# An antibody Fv against a Chlamydiota IPExxxVDY family protein

The binder covers a patch of the target, an IPExxxVDY family protein from Chlamydiota, where a helix and the loop after it lie beside strands. The surface mixes hydrophobic side chains with charged and polar ones.

Target sequence: MDTIYTIVLFGEAERGEFRTAYLCQGLEDLDKYLGNPPYQSKGLYCAVQALLFKRRLIYFRVSEEGFSINDYLIGLKMLEQQTFIPNLDAIYMPGIGNQEVLDAVQPICKFYHSILLTNEADFYDYLYYK

Starting antibody Fv: VH: EVQLVQSGAEVKKPGASVKVSCKASGYTFTSYDIHWVRQAPGQGLEWIGYIILKIDDPTYARKFQGRVTMTADTSTSTVYMELSSLRSEDTAVYYCARNLSIRNPAPGYWGQGTLVTVSS VL: DVQVTQSPSSLSASVGDRVTITCRSSQSFEEFILGNSFSWYLHKPGKAPQLLIYEISKRASGVPDRFSGSGSGTDFTLTISSLQPEDFATYYCQQSFQGRATFGQGTKVEIK

In silico complex, binder last:
Amino acid sequence: MDTIYTIVLFGEAERGEFRTAYLCQGLEDLDKYLGNPPYQSKGLYCAVQALLFKRRLIYFRVSEEGFSINDYLIGLKMLEQQTFIPNLDAIYMPGIGNQEVLDAVQPICKFYHSILLTNEADFYDYLYYK
Amino acid sequence: EVQLVQSGAEVKKPGASVKVSCKASGYTFTSYDIHWVRQAPGQGLEWIGYIILKIDDPTYARKFQGRVTMTADTSTSTVYMELSSLRSEDTAVYYCARNLSIRNPAPGYWGQGTLVTVSS
Amino acid sequence: DVQVTQSPSSLSASVGDRVTITCRSSQSFEEFILGNSFSWYLHKPGKAPQLLIYEISKRASGVPDRFSGSGSGTDFTLTISSLQPEDFATYYCQQSFQGRATFGQGTKVEIK
């Protein structure tokens, strides 16, 4: 029985609600919920790759990748406040460098035994070697 | 002991504003969220919104967007809910409530309620 | 916004009766597992609401064993196994979704 690895990805989208997490199990879910990648965003491009590598994806829509700090803090609060996800392998926040967000995510990664990824190179390295 | 003590009853005319206070004690004020819920006569409970005190970030029910403002004063451990452009249908008991625990978002500890009456 | 439909709107029962109240959400709990929670409240006139059940089935502190919650997907149930005199009240279900809360319309449980 294969283990399904779960990724939470914080990113921009064309459609959907801000500050909302979407469970995506296949490429059709990205189109259904989130639409096309906004200009210069990385989230949905990386989401496609996560799904092609057979990951279970939870996509949390933020208004501006790397910069809409309260969106990130709220999403991390939602991760603290739920216990239904059986495992969480990685949290990917492309472009985040804000110290308040980085401090907030550390205990969450410790709780879930997950890794934090903040750039595309580390994200693809994770996908290839896991 | 967690306690939420609200300001007293108010009587207002249509078109005015009301500001209800909710003073918290018995816990670390900024670690929890405060919800506001009302009940009009003969009606059920209606959520107005909440404020995440740790980041000072309010969220309002769509029905109240544009008419409600939630603020907090950390030095007095007090949350405020201000409702503007009052109408007679805003007559209700207004409650503040704190989430049950850090990990549980459900309103778990409630204030005593504040009656707001809007009449001409 | 999430809509939650509660039934029945009222019921009459006697002390000792088993009572079941149901709520249906417009949104499946399993599709949006992050930021979803489901609770039940008791409310009596002149008093603040009282949390009975949180996280679908967990009793709040001090809530008697006769109260139980269950459910999945869109359908949730509160059961009172043996009504007591103090249980005659209005009951509300409540769903939290992405920080927002929605209450059902309420079920008034009256003495028969």

All structures and changes in binding described here are predictions, not measurements. Binder residues carry H: for the heavy chain or L: for the light chain, and target residues have no prefix. Numbering is sequential along each chain. Each step is compared with the parent sequence, meaning the best design up to that point.

Step 1. H:Asn99Gln lengthens an amide side chain in CDR-H3 that only grazes Gln81. The replacement is predicted to be neutral and is not kept. The glutamine approaches Lys77 as well as Gln81, but both contacts are marginal, which may be why the extra reach makes little difference.

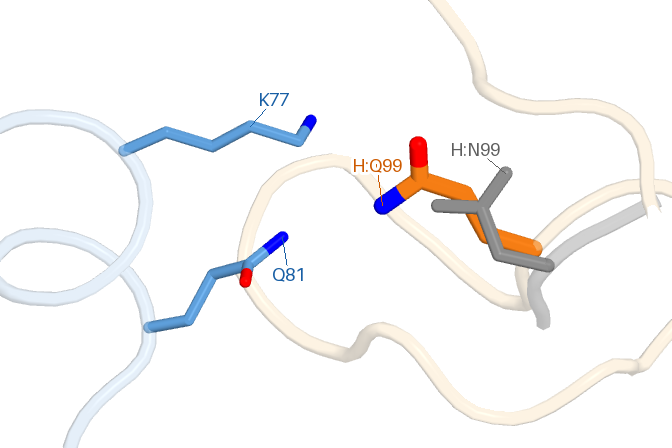
H:Asn99Gln near Lys77 and Gln81, with the old side chain gray, the new one orange and target residues blue. Each close-up shows one of several predicted models, with close polar atoms joined by dashes; some don't hold up in repeat predictions, and the text doesn't count them.

Step 2. H:Pro105Ala removes a CDR-H3 ring that rests against Gln81. Predicted binding is about the same, and the parent sequence stays. Alanine hardly reaches Gln81, suggesting that close packing here contributes little.

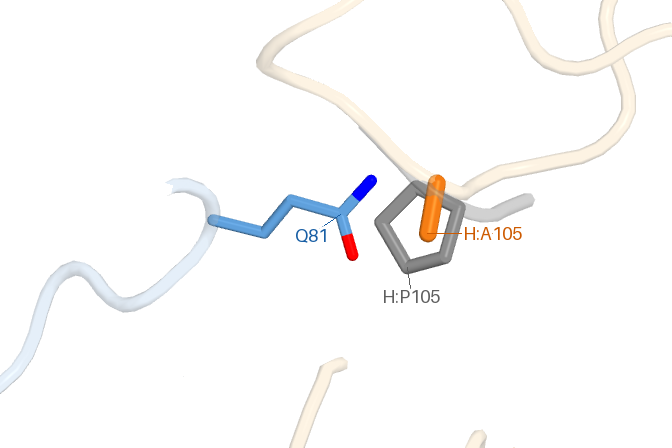
H:Pro105Ala beside Gln81.

Step 3. L:Ile33Gly removes a CDR-L1 side chain that lies against Ile85. This design is predicted to bind better and becomes the parent sequence. Glycine makes no lasting contact itself, but L:Phe32 now meets Ala21, and L:Gln98 hydrogen-bonds to the Ala21 backbone. Meanwhile, L:Phe29 loses its packing with Phe84, and L:Gln98 with Met78. Glycine is small and permits unusual backbone angles, so it may let its neighbors settle against the target strand.

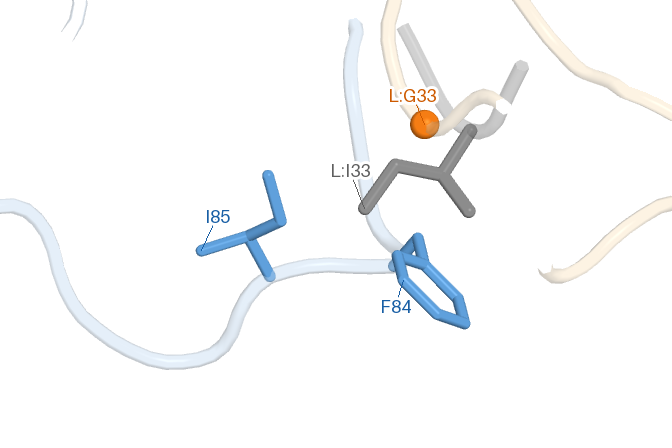
L:Ile33Gly with Phe84 and Ile85.

Step 4. H:Ile52Lys puts a positive charge in CDR-H2, where isoleucine sits against Ile74 and Lys77. Predicted binding is far weaker, so isoleucine stays. The variant cannot be placed reliably on the target, leaving its contacts unknown. Plausibly, lysine both spoils the hydrophobic packing and repels Lys77.

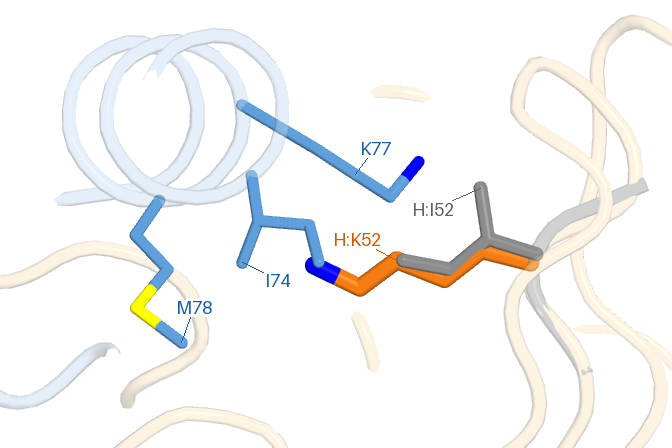
H:Ile52Lys, overlaid on the parent's pose, with Ile74, Lys77 and Met78.

Step 5. L:Phe32Met exchanges an aromatic ring touching Ala21 for a flexible side chain. There is essentially no predicted effect, and phenylalanine is retained. Methionine finds no stable contact, and the links from H:Ile52 to Ile74, H:Asp57 to Asn70 and L:Leu34 to Gln82 lapse. New packing may compensate: L:Phe29 and L:Asn36 meet Phe84, and L:Gln98 meets Met78.

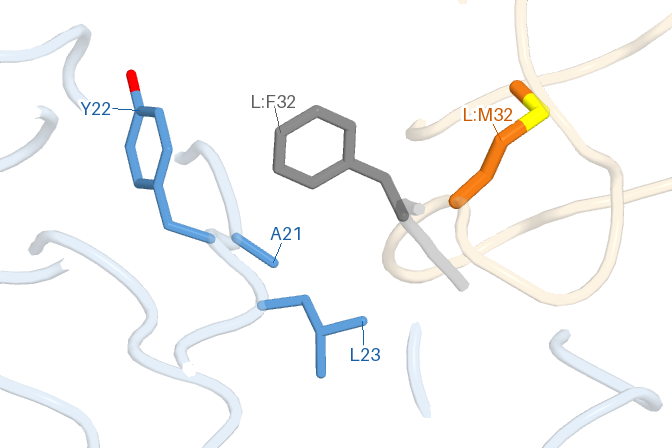
L:Phe32Met alongside Ala21, Tyr22 and Leu23.

Step 6. H:Ile102Tyr and L:Gly33Val are made together. The isoleucine's backbone hydrogen-bonds to Gln81, while the glycine has no lasting target contact. The pair is predicted to bind worse and is dropped. Tyrosine keeps the backbone bond and valine reaches Phe84 and Ile85, but H:Ile52 leaves Lys77 and L:Phe32 leaves Ala21. Valine may undo the arrangement that glycine allows, although tyrosine could also be responsible.

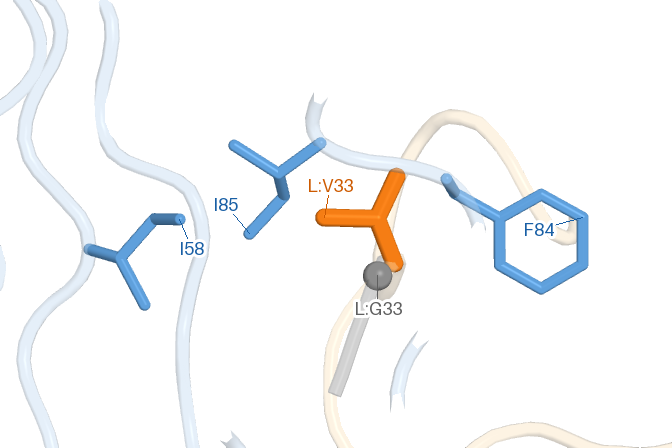
L:Gly33Val with Ile58, Phe84 and Ile85.

Step 7. L:Glu55Thr replaces a CDR-L2 acid that just brushes Thr83. Predicted binding hardly changes, so the parent sequence stands. Threonine nestles against Thr83 and L:Phe29 regains Phe84, while L:Leu34 loses Met78. The gains and the loss may roughly cancel.

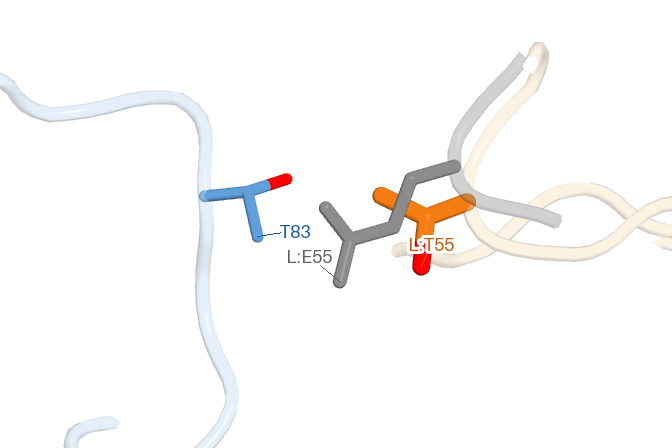
L:Glu55Thr next to Thr83.

Step 8. H:Asn99Gln returns, now with H:Ile102Pro. In the parent sequence, the asparagine grazes Gln81 and the isoleucine's backbone hydrogen-bonds to it. The predicted effect is positive, and both replacements are carried forward. Glutamine lightly touches Lys77 and Gln81, and proline only skims Gln81, so contacts do not explain the gain. Proline restricts the backbone and may hold CDR-H3 in a useful shape. Glutamine alone is neutral in step 1, which points to proline or the combination, but proline is not tested alone.

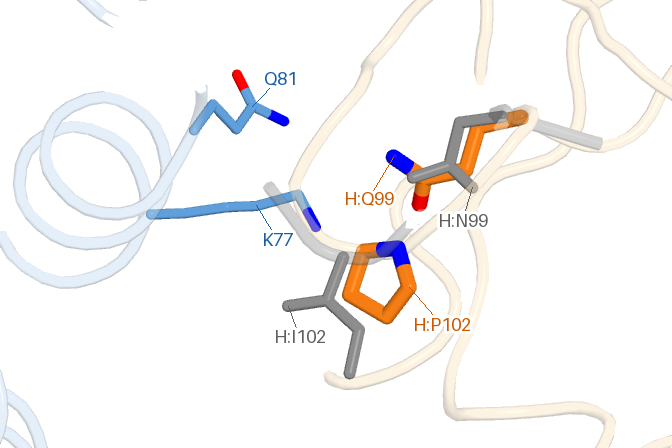
H:Ile102Pro and H:Asn99Gln with Lys77 and Gln81.

Step 9. H:Pro105Leu puts a larger side chain where the ring rests on Gln81. It is predicted to be deleterious, and proline stays. Leucine still lies against Gln81, but H:Ile55 loses Leu73. Since alanine is tolerated here, added bulk shifting the heavy chain is a likelier cause than loss of the ring.

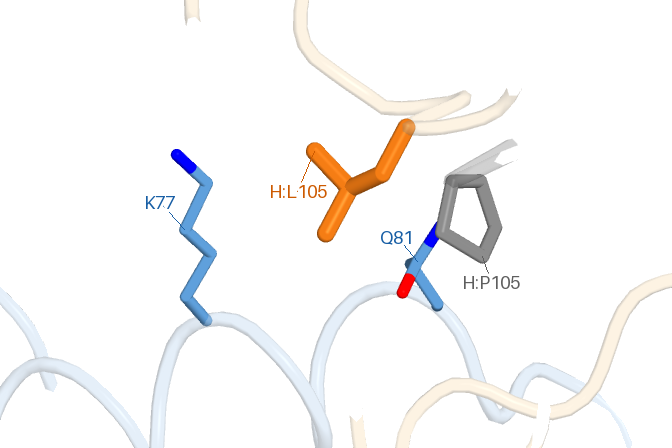
H:Pro105Leu near Lys77 and Gln81.

Step 10. H:Ile55Phe is paired with L:Phe29Asn. The isoleucine fits against Asn70, Leu73 and Ile74, whereas L:Phe29 is only in glancing contact with Phe84. The design is predicted to bind much worse and is discarded. H:Phe55 keeps Leu73 and Ile74 but not Asn70, and L:Asn29 meets Phe84. CDR-L1 also rearranges: L:Glu31 and L:Gly33 form backbone hydrogen bonds with Leu23 and Ala21, respectively, while L:Phe32 trades Ala21, Leu23 and Ile58 for Thr20. Lost hydrophobic packing may outweigh the new bonds, but neither replacement can be singled out.

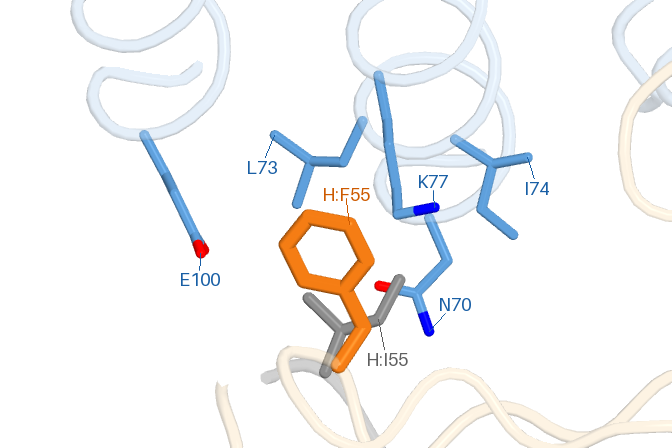
H:Ile55Phe with Asn70, Leu73, Ile74, Lys77 and Glu100.

Step 11. H:Thr59Ile changes a residue at the edge of Arg19, and L:Asn36Pro changes one whose backbone hydrogen-bonds to that of Gln82. The predicted effect is strongly negative, and neither is kept. Neither new residue holds a target contact. H:Asp57 loses Asn70 and L:Phe32 loses Ala21 and Leu23, although CDR-H3 gains contacts with Glu80 and Gln81, and L:Glu31 with Leu23. Proline lacks a backbone NH, which could explain the missing Gln82 bond, but losing threonine may matter too.

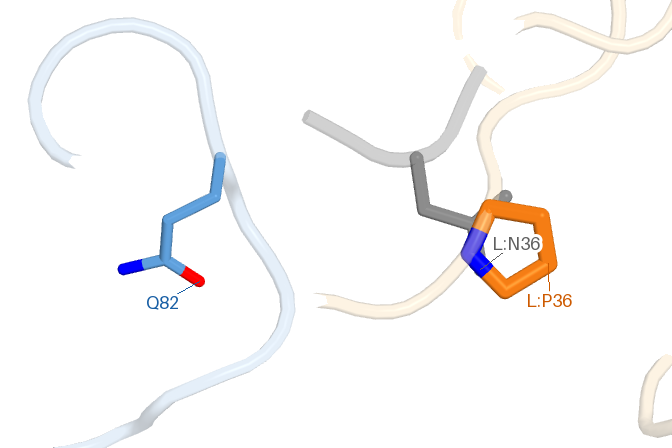
L:Asn36Pro beside Gln82.

Step 12. H:Thr59Asn alone alters the same threonine, which scarcely reaches Arg19. Predicted binding is much weaker, and the parent sequence is unchanged. Asparagine touches Arg19 just as faintly, so the contacts offer no explanation. Threonine may support the shape of CDR-H2, an idea also compatible with step 11.

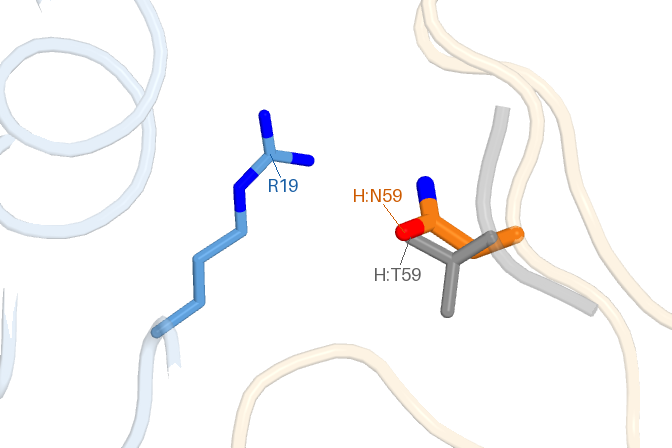
H:Thr59Asn near Arg19.

Step 13. H:Ile52Phe places an aromatic ring where isoleucine meets Ile74 and Lys77. The replacement is predicted to be beneficial and joins the parent sequence. Phenylalanine keeps both partners, H:Tyr50 gains a hydrogen bond to Lys77, and the H:Pro102 backbone gains one to Gln81, though H:Ile55 loses Ile74. A broad, uncharged ring probably suits Ile74 and the hydrocarbon stem of Lys77, without the repulsion suspected for lysine in step 4.

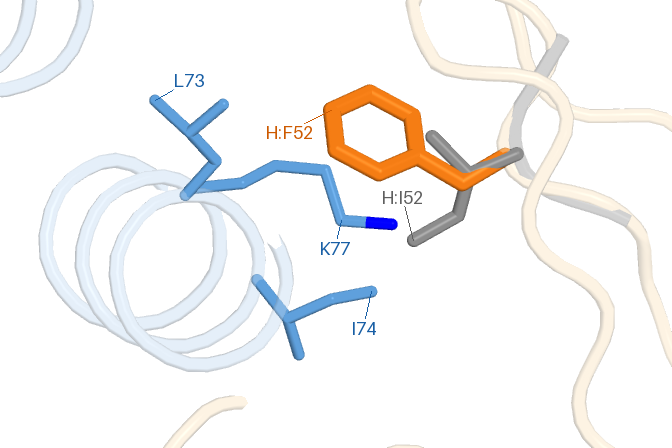
H:Ile52Phe with Leu73, Ile74 and Lys77.

Step 14. H:Asp33Gln and L:Leu34Ile come together. The aspartate forms a salt bridge with Lys77, and the leucine sits among Ala21, Phe60, Met78 and Leu79. This variant is predicted to bind far worse and is set aside. Glutamine merely brushes Lys77 and Gln81, and the H:Tyr50 bond to Lys77 disappears. Isoleucine exchanges Phe60 and Leu79 for Ile58 and Gln82, while L:Phe32 loses Ile85. The cost could come from the lost charge pair, from isoleucine branching closer to the backbone, or from both.

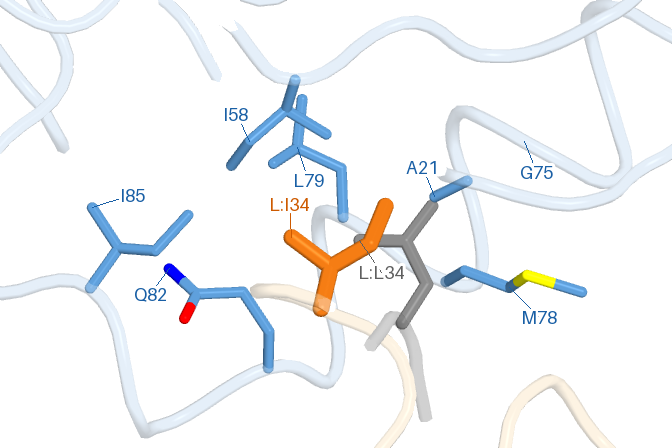
L:Leu34Ile among Ala21, Ile58, Gly75, Met78, Leu79, Gln82 and Ile85.

Step 15. H:Asp57Met removes a carboxylate that forms a salt bridge with Arg19 and a hydrogen bond with Asn70. Predicted binding is weaker, so aspartate remains. Methionine lies against both partners, H:Ile55 regains Ile74, and H:Arg103 reaches Phe111. This extra packing apparently cannot make up for the polar interactions.

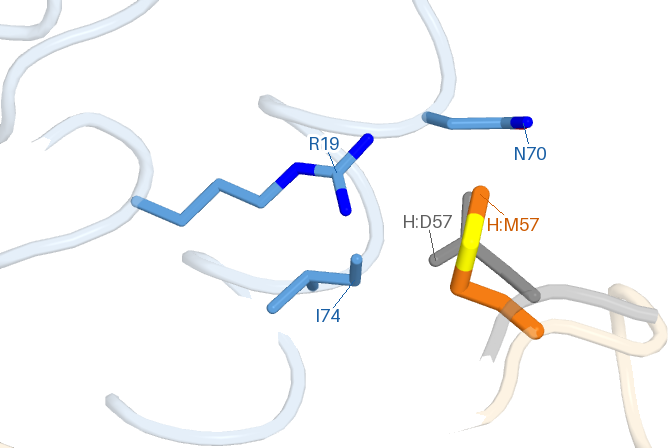
H:Asp57Met with Arg19, Asn70 and Ile74.

Step 16. L:Phe97Asn changes a CDR-L3 residue with no persistent target contact. The predicted effect is neutral, and the replacement is not adopted. Asparagine also stays clear of the target, probably explaining the tolerance. Elsewhere, H:Tyr50 packs against Lys77, H:Pro102 loses its Gln81 bond, and L:Phe32 loses Leu23 and Ile58.

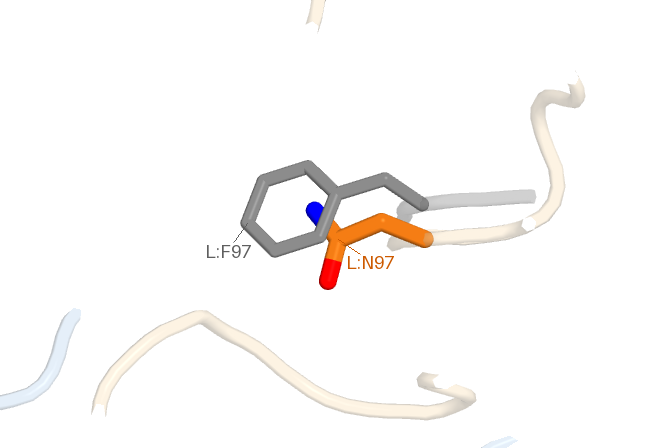
L:Phe97Asn, with no target residue near enough to be drawn.

The best design overall comes from step 13. It carries L:Ile33Gly, H:Asn99Gln, H:Ile102Pro and H:Ile52Phe, has a confidently modelled interface, and is predicted to bind far better than the start.

Final sequence: VH: EVQLVQSGAEVKKPGASVKVSCKASGYTFTSYDIHWVRQAPGQGLEWIGYIFLKIDDPTYARKFQGRVTMTADTSTSTVYMELSSLRSEDTAVYYCARQLSPRNPAPGYWGQGTLVTVSS VL: DVQVTQSPSSLSASVGDRVTITCRSSQSFEEFGLGNSFSWYLHKPGKAPQLLIYEISKRASGVPDRFSGSGSGTDFTLTISSLQPEDFATYYCQQSFQGRATFGQGTKVEIK

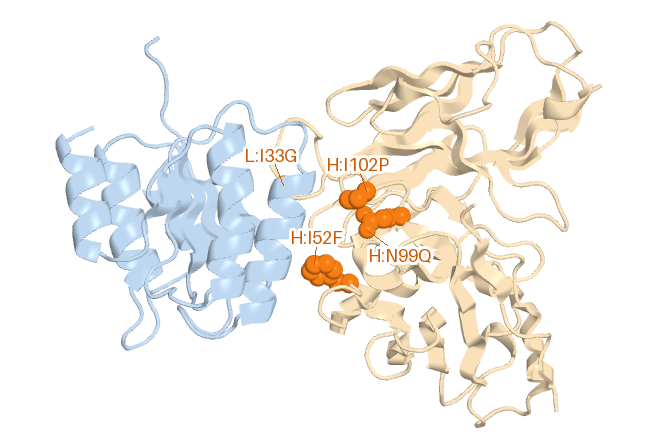
The final complex, with the target pale blue, the binder pale orange and side chains that differ from the start as orange spheres.

The predictions favor a binder that matches this target's charges and covers the hydrophobic surface around them. Acidic H:Asp33 and H:Asp57 pair with Lys77 and Arg19, with the clearer evidence for H:Asp57, which is replaced alone. H:Tyr50 also bonds to Lys77 and H:Arg62 pairs with Glu17, though neither is varied. Along the helix, an aromatic H:Phe52 is preferred, with aliphatic H:Ile55 beside it, while a CDR-H3 carrying H:Gln99 and H:Pro102 together engages Glu80 and Gln81.

In the light chain, the modelled interface uses hydrophobic L:Leu34 against Ala21, Phe60, Met78 and Leu79, flanked by L:Phe32 and L:Phe29, and polar L:Gln98 at the Ala21 backbone. L:Gly33 is favored even though it makes no steady contact.

The predictions argue against a positive charge facing Lys77, removing the acid facing Arg19, bulk in place of H:Pro105, and replacing H:Thr59. H:Ile102Tyr, L:Gly33Val, H:Ile55Phe, L:Phe29Asn, L:Asn36Pro, H:Asp33Gln and L:Leu34Ile also warrant caution, although each is tested only as part of a pair.